Scientist: The surface this binder covers is mostly a helical stretch, with some neighbouring loop, on a putative zinc ribbon domain-containing protein from Bacilli.

The target is: MEKFCQSCGMPLTKSNQGTEANNGKSSKYCNLCYKNGNFTQPDISFEQMKQIGLEGIDHGNNGAIKKFILKLGYPMQLKNLSRWKK

The starting minibinder, 93 residues long, is: SNMDAIWWRFLLFVRLFERAKDKRAFARRFVDGFKRHLREHGEEHKTEDLRIVEDFAQALLDHPGDVERVIREFARRVFGDDPRLDEVFAMFD

The two are predicted to dock like this:
Amino acid sequence: MEKFCQSCGMPLTKSNQGTEANNGKSSKYCNLCYKNGNFTQPDISFEQMKQIGLEGIDHGNNGAIKKFILKLGYPMQLKNLSRWKK
Amino acid sequence: SNMDAIWWRFLLFVRLFERAKDKRAFARRFVDGFKRHLREHGEEHKTEDLRIVEDFAQALLDHPGDVERVIREFARRVFGDDPRLDEVFAMFD
Repeated sequence: MEKFCQSCGMPLTKSNQGTEANNGKSSKYCNLCYKNGNFTQPDISFEQMKQIGLEGIDHGNNGAIKKFILKLGYPMQLKNLSRWKK
Repeated sequence: SNMDAIWWRFLLFVRLFERAKDKRAFARRFVDGFKRHLREHGEEHKTEDLRIVEDFAQALLDHPGDVERVIREFARRVFGDDPRLDEVFAMFD
């Protein structure tokens, strides 16, 4: 199982895995991004996903320094995830 | 989960700093980025948070051979004691 969802970059855990068409658990994607063997937002752009991710960090329940650290590398992390790479 | 993401991104930053040719400029950009972050959130009054970030950046410049200790002190100030930091550093030995 990947450490991070290869679509949105959130930490991947046994409780938030996406689902394959055969109802198996995804080893690559979270349940917000991937359901029943398909991306839930198949037409979303990289820039749109990036803005959603950055906004999600800002709305989180973290102090200023923690939010800054989380946002610091998010665009580069996102760019290198399997969904967005090439 | 959020702590794992924080440590991965934090260590990525430190690795980039260690490779930077102009470390003083790199540290300045880090501090300026945090100032911008505070301004964008209307939190410029958080002067203690700024001082913590400034102290960290300066400590990296002052102690280039002791990066692990500098990171641990910063982490203690921001997160308190966190045993996961020990695990992360052990993986790089």

Colleague: All structures and outcomes here are computed predictions, untested by experiment. Each step makes substitutions in the binder and is compared with the parent, the best design so far.

Scientist: Take glutamate in place of Phe30, which rests against the target's Phe68 and Leu72 from binder helix 2. Is that predicted to bind more strongly?

Colleague: No, far more weakly. The variant has no reliable placement on the target, probably because a charged carboxylate is a poor partner for two nonpolar side chains.

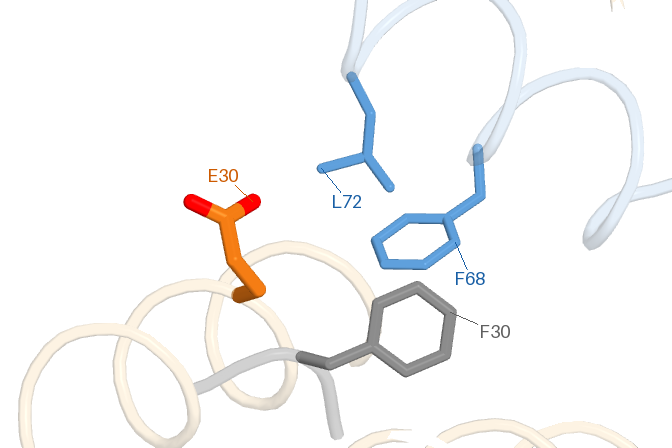
Glutamate in place of Phe30, with the old side chain gray, the new one orange, and target Phe68 and Leu72 blue. In every panel, a dashed line is a polar contact in that particular model; the text follows the consensus of the predictions, so the two can differ.

Scientist: Binder Lys46, in a loop, only grazes target Ala64. Which way should arginine in its place shift affinity?

Colleague: Neither way; predicted affinity is about the same. Arginine also just brushes Ala64 and keeps the positive charge, so little seems to change. Lysine stays.

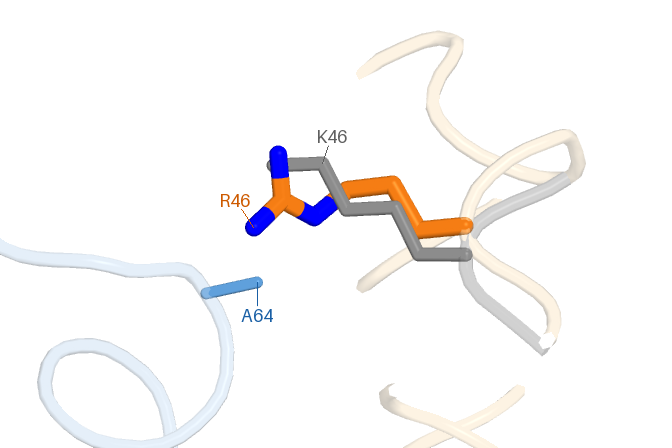
Arginine in place of Lys46, with target Ala64.

Scientist: Phe34, on binder helix 2, covers target Ala64, Ile65 and Phe68. Should we expect worse binding with leucine in its place?

Colleague: Yes, predicted binding is worse, and the bound arrangement becomes uncertain. Leucine is still hydrophobic, which suggests that the ring's size or flat shape matters too.

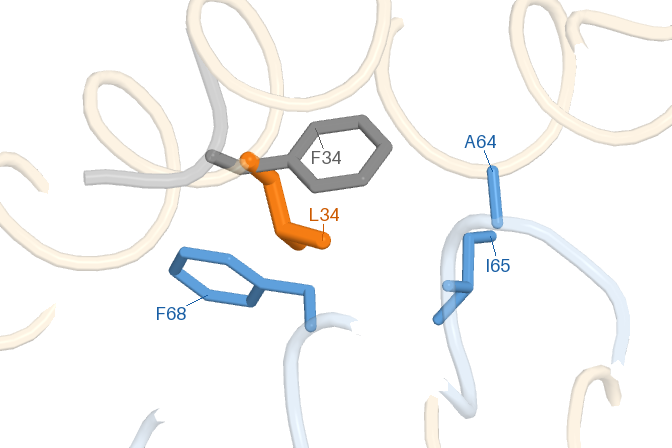
Leucine in place of Phe34, with target Ala64, Ile65 and Phe68.

Scientist: Its neighbour Gly33 hardly reaches target Phe68. Is phenylalanine in place of Gly33 likely to make the binder stickier?

Colleague: No, it is modelled as less sticky. The new ring does lie against Phe68, so the contacts alone don't explain the decline.

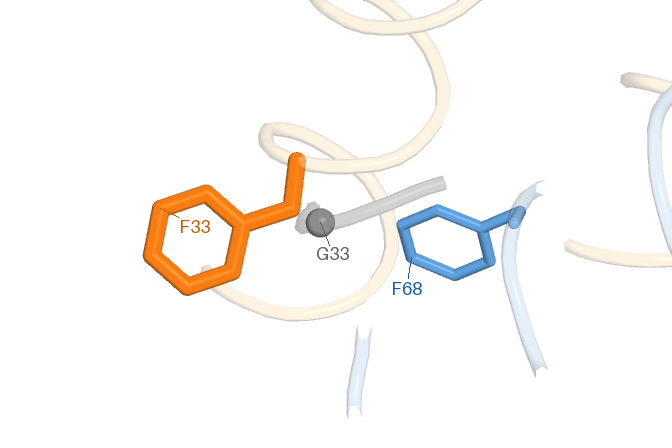
Phenylalanine in place of Gly33, with target Phe68.

Scientist: Does valine in place of Gly33, at that same glancing contact, undermine what the parent does well?

Colleague: Yes, predicted binding falls, although valine meets target Phe68 and binder Leu12 picks up target Met76. With both replacements losing, perhaps added bulk here disturbs how helix 2 sits.

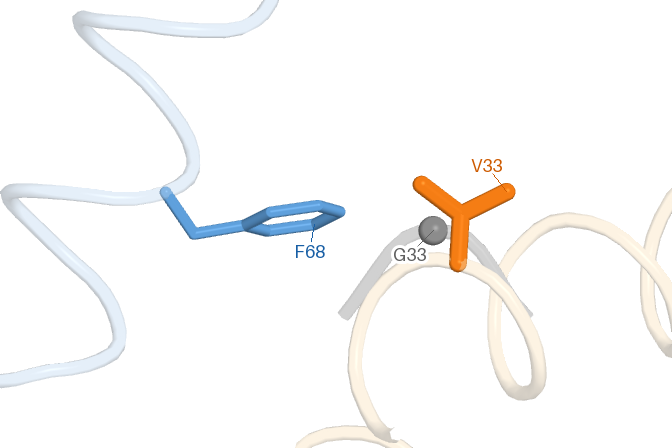
Valine in place of Gly33, with target Phe68.

Scientist: On binder helix 3, Val53 touches target Ile65. Is glutamate in place of Val53 expected to give a stronger binder?

Colleague: No, a far weaker one in the prediction, with no dependable docking. Binder Phe34, Ile52 and Phe74 also surround Ile65, so the likely cost is burying a charge in an oily cluster.

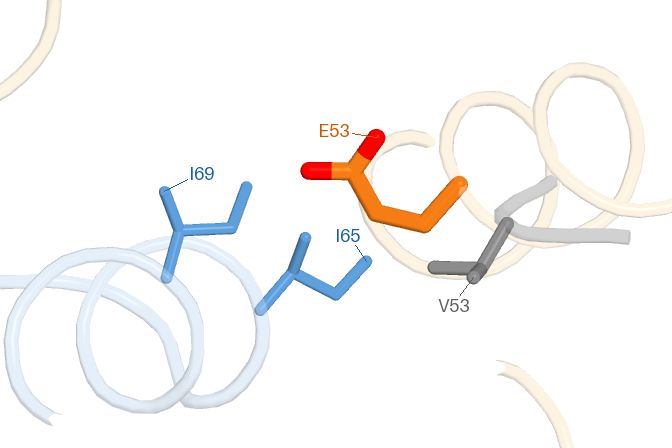
Glutamate in place of Val53, with target Ile65 and Ile69.

Scientist: This step puts tryptophan in place of His37 and arginine in place of His41, on helix 2. His37 hydrogen-bonds to the backbone of target Ala64 and leans on target Lys67 and Phe68, while His41 hydrogen-bonds to target Asp58. Where should affinity go?

Colleague: Downward, by prediction, and the binder's position becomes doubtful. The larger side chains may fail to reproduce the histidines' hydrogen-bond geometry, but neither substitution can be blamed alone.

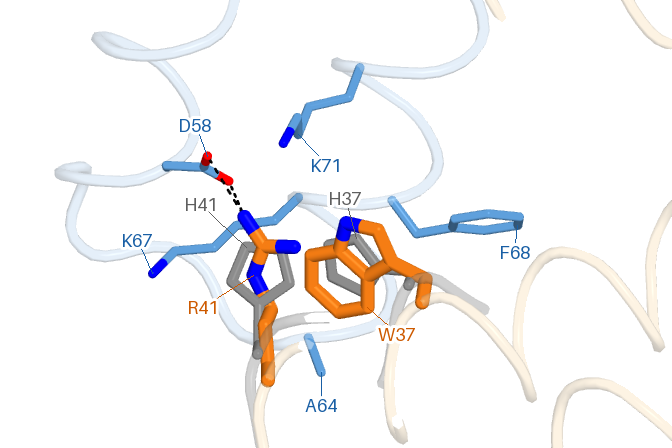
Tryptophan in place of His37 and arginine in place of His41, with target Asp58, Ala64, Lys67, Phe68 and Lys71.

Scientist: Back to the binder's ring over target Ala64, Ile65 and Phe68. Is glutamate in place of Phe34 expected to bind worse?

Colleague: Yes, far worse, and no trustworthy complex is predicted. Leucine at least keeps the site nonpolar, whereas glutamate removes the ring and presumably also pays to shed its water.

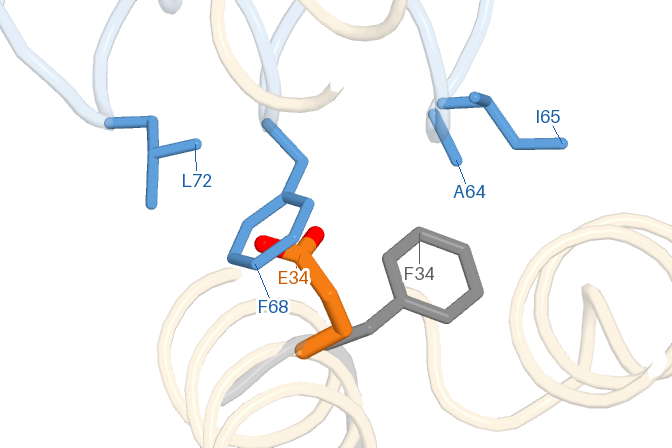
Glutamate in place of Phe34, laid onto the parent's pose, with target Ala64, Ile65, Phe68 and Leu72.

Scientist: Binder Glu43, in a loop, skims target Ala64. Is aspartate in its place likely to be stickier?

Colleague: No, computed binding is essentially unchanged. The shorter acid makes no lasting contact with the target, and there is apparently little to lose. Glutamate stays.

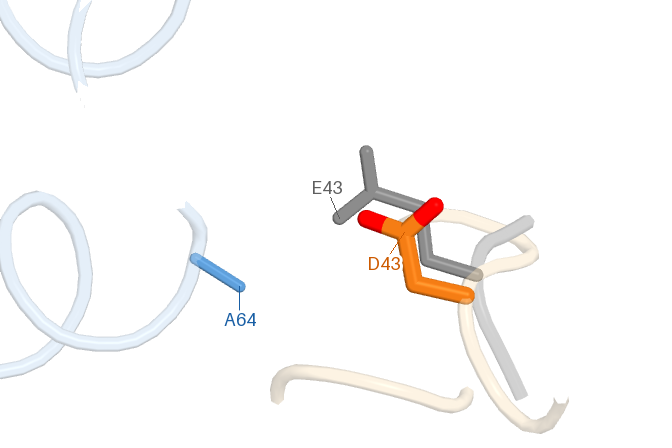
Aspartate in place of Glu43, with target Ala64.

Scientist: Now leucine in place of Ser1, which touches target Pro11 from the binder's tip, together with methionine in place of that same Glu43. Does the pair undermine the parent?

Colleague: Yes, it weakens predicted binding. The placement is too uncertain to read contacts from. Both substitutions trade polar groups for greasy ones, but the cause is unclear.

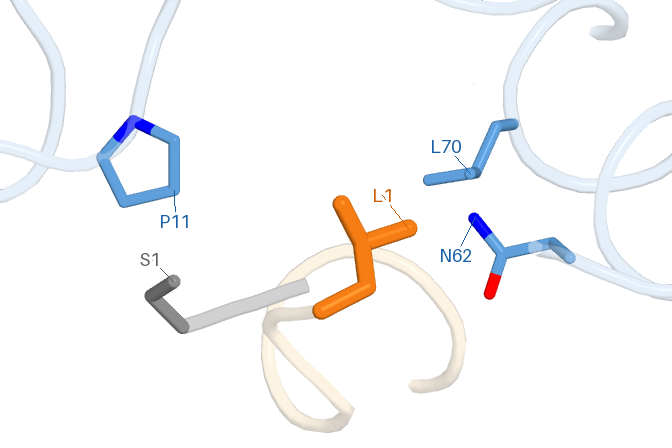
Leucine in place of Ser1, laid onto the parent's pose, with target Pro11, Asn62 and Leu70.

Scientist: On binder helix 1, Phe13 sits against target Leu72. Is isoleucine in place of Phe13 predicted to bind more strongly?

Colleague: Yes, far more strongly, and this becomes the parent. Isoleucine contacts both Ile69 and Leu72 of the target, while binder Leu12 gains target Met76. The compact, branched side chain may let helix 1 settle more snugly than the ring allows.

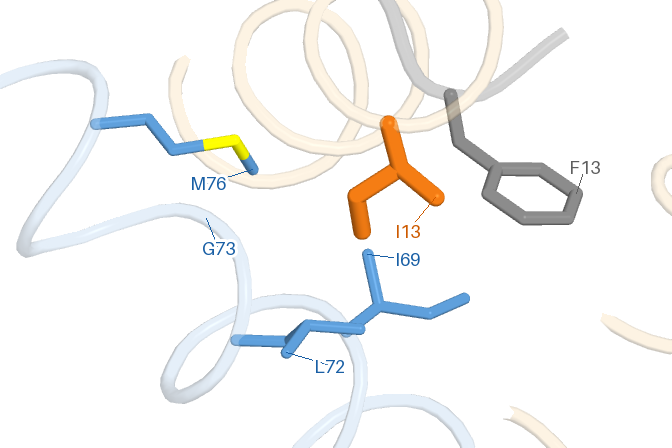
Isoleucine in place of Phe13, with target Ile69, Leu72, Gly73 and Met76.

Scientist: In this parent, Ile6 on helix 1 meets target Lys66 and Leu70. In which direction should phenylalanine in place of Ile6 move affinity?

Colleague: Upward; predicted affinity rises, and Phe6 is carried forward. The ring touches both residues plus target Ile69, plausibly filling the space along that helix more fully. Binder His41 loses its packing against target Asp58, evidently a tolerable cost.

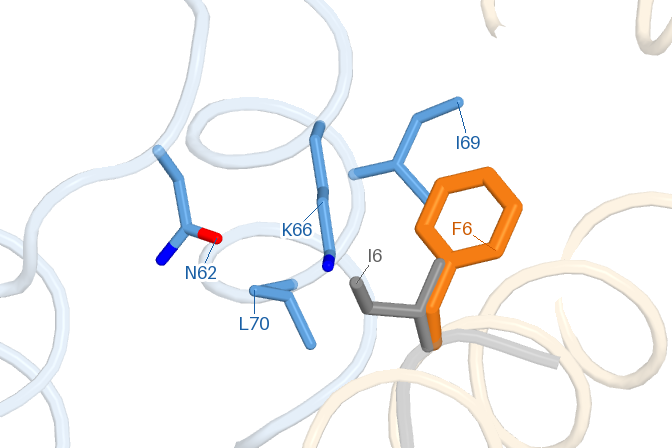
Phenylalanine in place of Ile6, with target Asn62, Lys66, Ile69 and Leu70.

Scientist: Next come glycine in place of Trp8 and alanine in place of Arg9, both on helix 1. Trp8 lies against target Phe4 and Gln77. Arg9 hydrogen-bonds to the target's Gln77 and Leu70 backbone, and runs along its Leu70, Gly73 and Tyr74. Should we expect worse binding?

Colleague: Yes, it is predicted to be worse than the parent. Gly8 has no stable partner, Ala9 reaches only target Ile69, and binder Leu12 and Ile13 lose contacts, though binder Val78 gains target Lys66. Removing two large side chains probably strips this face, but this step cannot apportion the loss.

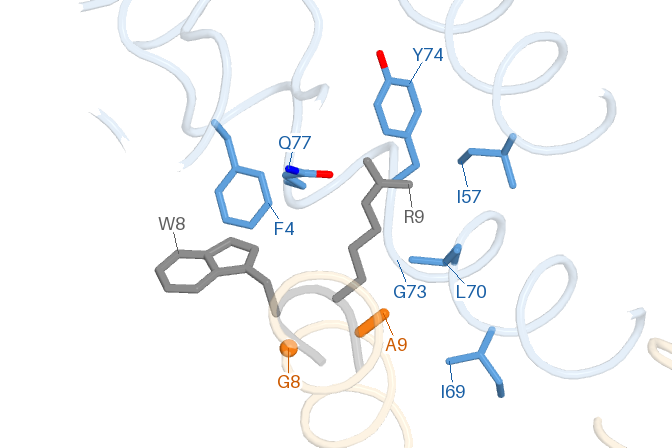
Glycine in place of Trp8 and alanine in place of Arg9, with target Phe4, Ile69, Leu70, Gly73, Tyr74 and Gln77.

Scientist: Is glycine in place of Trp8 alone, opposite target Phe4 and Gln77, likely to make the binder stickier?

Colleague: No, less sticky in the prediction. Glycine holds neither partner, and binder Ile13 loses target Gly73. New contacts from binder Asp4 to target Phe4 and binder Val78 to target Lys66 don't compensate. The indole's broad surface seems useful, and glycine may also loosen the helix.

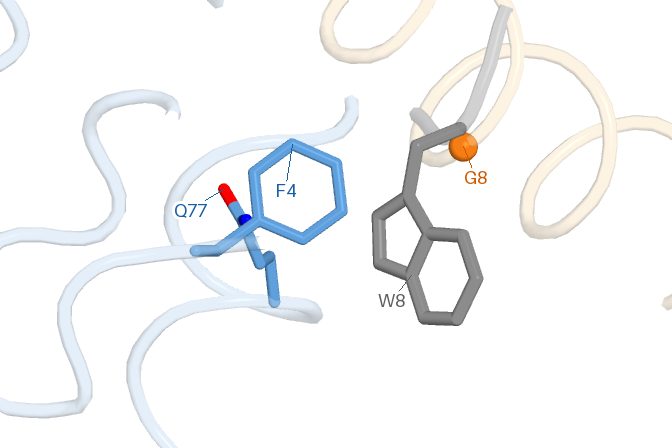
Glycine in place of Trp8, with target Phe4 and Gln77.

Scientist: Staying on helix 1, consider methionine in place of Asp4, which scarcely meets target Phe4, and leucine in place of Phe10, which contacts target Ile69. Do they undermine the parent?

Colleague: No, they build on it, with a large predicted gain, and both join the parent. Met4 nestles against target Phe4 and Pro11, while Leu10 keeps Ile69. Binder Asn2 gains a hydrogen bond to target Asn62, and binder Val78 and Phe92 reach target Lys66 and Lys3, respectively. Methionine plausibly suits that nonpolar loop patch better than an acid, and leucine may ease the fit, but the credit belongs to the pair.

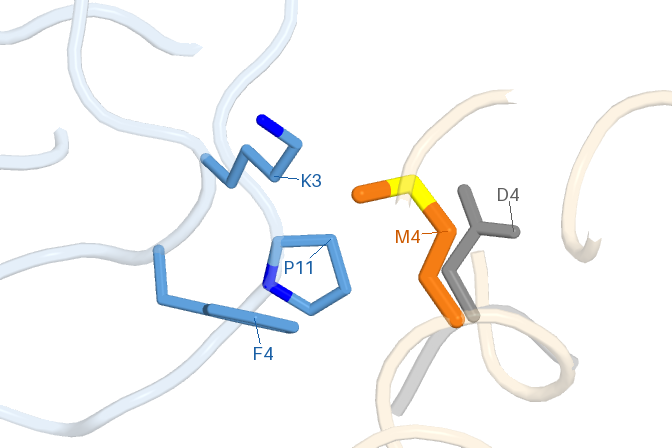
Methionine in place of Asp4, with target Lys3, Phe4 and Pro11.

Scientist: Binder Phe6 now touches target Lys66 and Ile69, and Phe79 on binder helix 4 also rests on that lysine. With valine in place of Phe6 and aspartate in place of Phe79, is the modelled binding stronger?

Colleague: No, weaker. Asp79 forms a salt bridge with Lys66, and Val6 touches target Lys66, Ile69 and Leu70. However, the binder's Asn2 hydrogen bond disappears, its Met4 leaves target Pro11, and its Phe30 leaves Ile69. A salt bridge may not repay the loss of two rings, though the substitutions aren't separated.

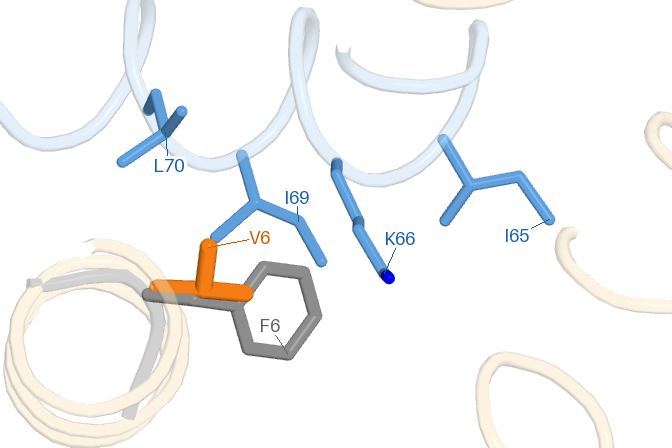
Valine in place of Phe6, with target Ile65, Lys66, Ile69 and Leu70.

Scientist: Ala5 on binder helix 1 lightly brushes target Phe4, Pro11 and Leu70, while Phe92 on binder helix 5 contacts target Lys3 and Phe4. Which way should tyrosine in place of each shift affinity?

Colleague: Downward; predicted affinity drops sharply. Tyr5 reaches target Met10 and Pro11, but Tyr92 has no persistent contact. The bulk at position 5 might wedge the surfaces apart, or the hydroxyl at 92 might fit poorly; either or both could be responsible.

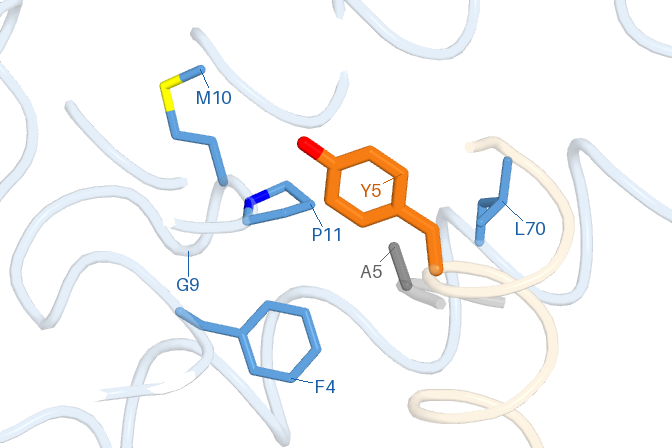
Tyrosine in place of Ala5, with target Phe4, Gly9, Met10, Pro11 and Leu70.

Scientist: What about alanine in place of Arg9 by itself? The arginine still hydrogen-bonds to the target's Leu70 backbone and Gln77, and lies along its Gly73 and Tyr74. Is binding expected to be worse?

Colleague: Yes, far worse by prediction. Ala9 touches only target Ile69, the hydrogen bonds vanish, and binder Ile13 loses target Gly73 and Met76. Arginine's long stem and polar tip appear to anchor helix 1 and help seat its neighbours.

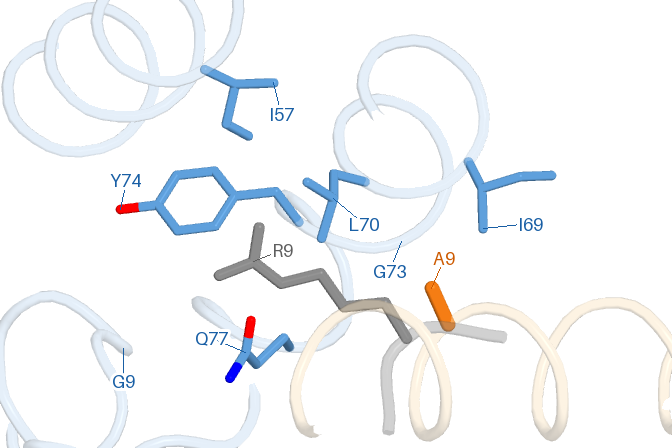
Alanine in place of Arg9, with target Ile69, Leu70, Gly73, Tyr74 and Gln77.

Scientist: Which design ranks best overall?

Colleague: The one with methionine in place of Asp4, phenylalanine in place of Ile6, leucine in place of Phe10 and isoleucine in place of Phe13. It is predicted to bind far better than the start, with a confidently modelled interface.

Its sequence is: SNMMAFWWRLLLIVRLFERAKDKRAFARRFVDGFKRHLREHGEEHKTEDLRIVEDFAQALLDHPGDVERVIREFARRVFGDDPRLDEVFAMFD

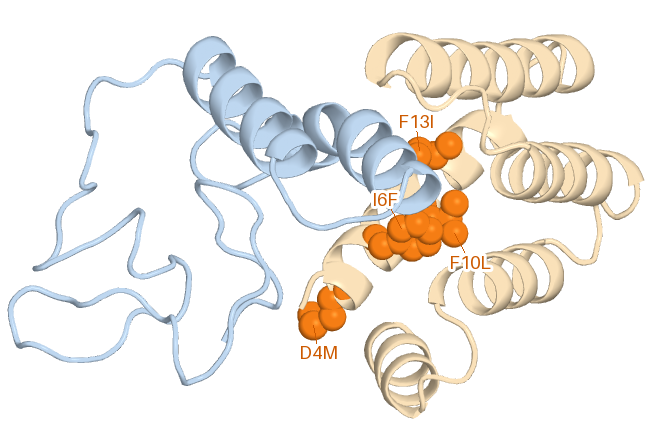
The whole final complex, with the target pale blue, the binder pale orange, and side chains that differ from the start as orange spheres.

Scientist: So what does this target want from a binder?

Colleague: The predictions favor well-fitted nonpolar cover for the target's Ile65, Phe68, Ile69 and Leu72. On the binder, that means rings at 6, 30 and 34, valine at 53, and isoleucine over phenylalanine at 13. They also favor Met4 and Leu10 taken together, with Met4 joining binder Trp8 against target Phe4. Among the binder's polar contacts, Arg9 has the clearest support, and His37 and His41 are best kept as a pair.

Conservative changes at binder loop positions 43 and 46 make little predicted difference. The things to avoid are acids at 30, 34 or 53, added bulk at Gly33, and cutting back Trp8 or Arg9, along with tyrosines at both 5 and 92 or valine at 6 combined with aspartate at 79. An extra contact, even a salt bridge, is not enough: the predictions favor side chains that fit while leaving the rest of the interface seated.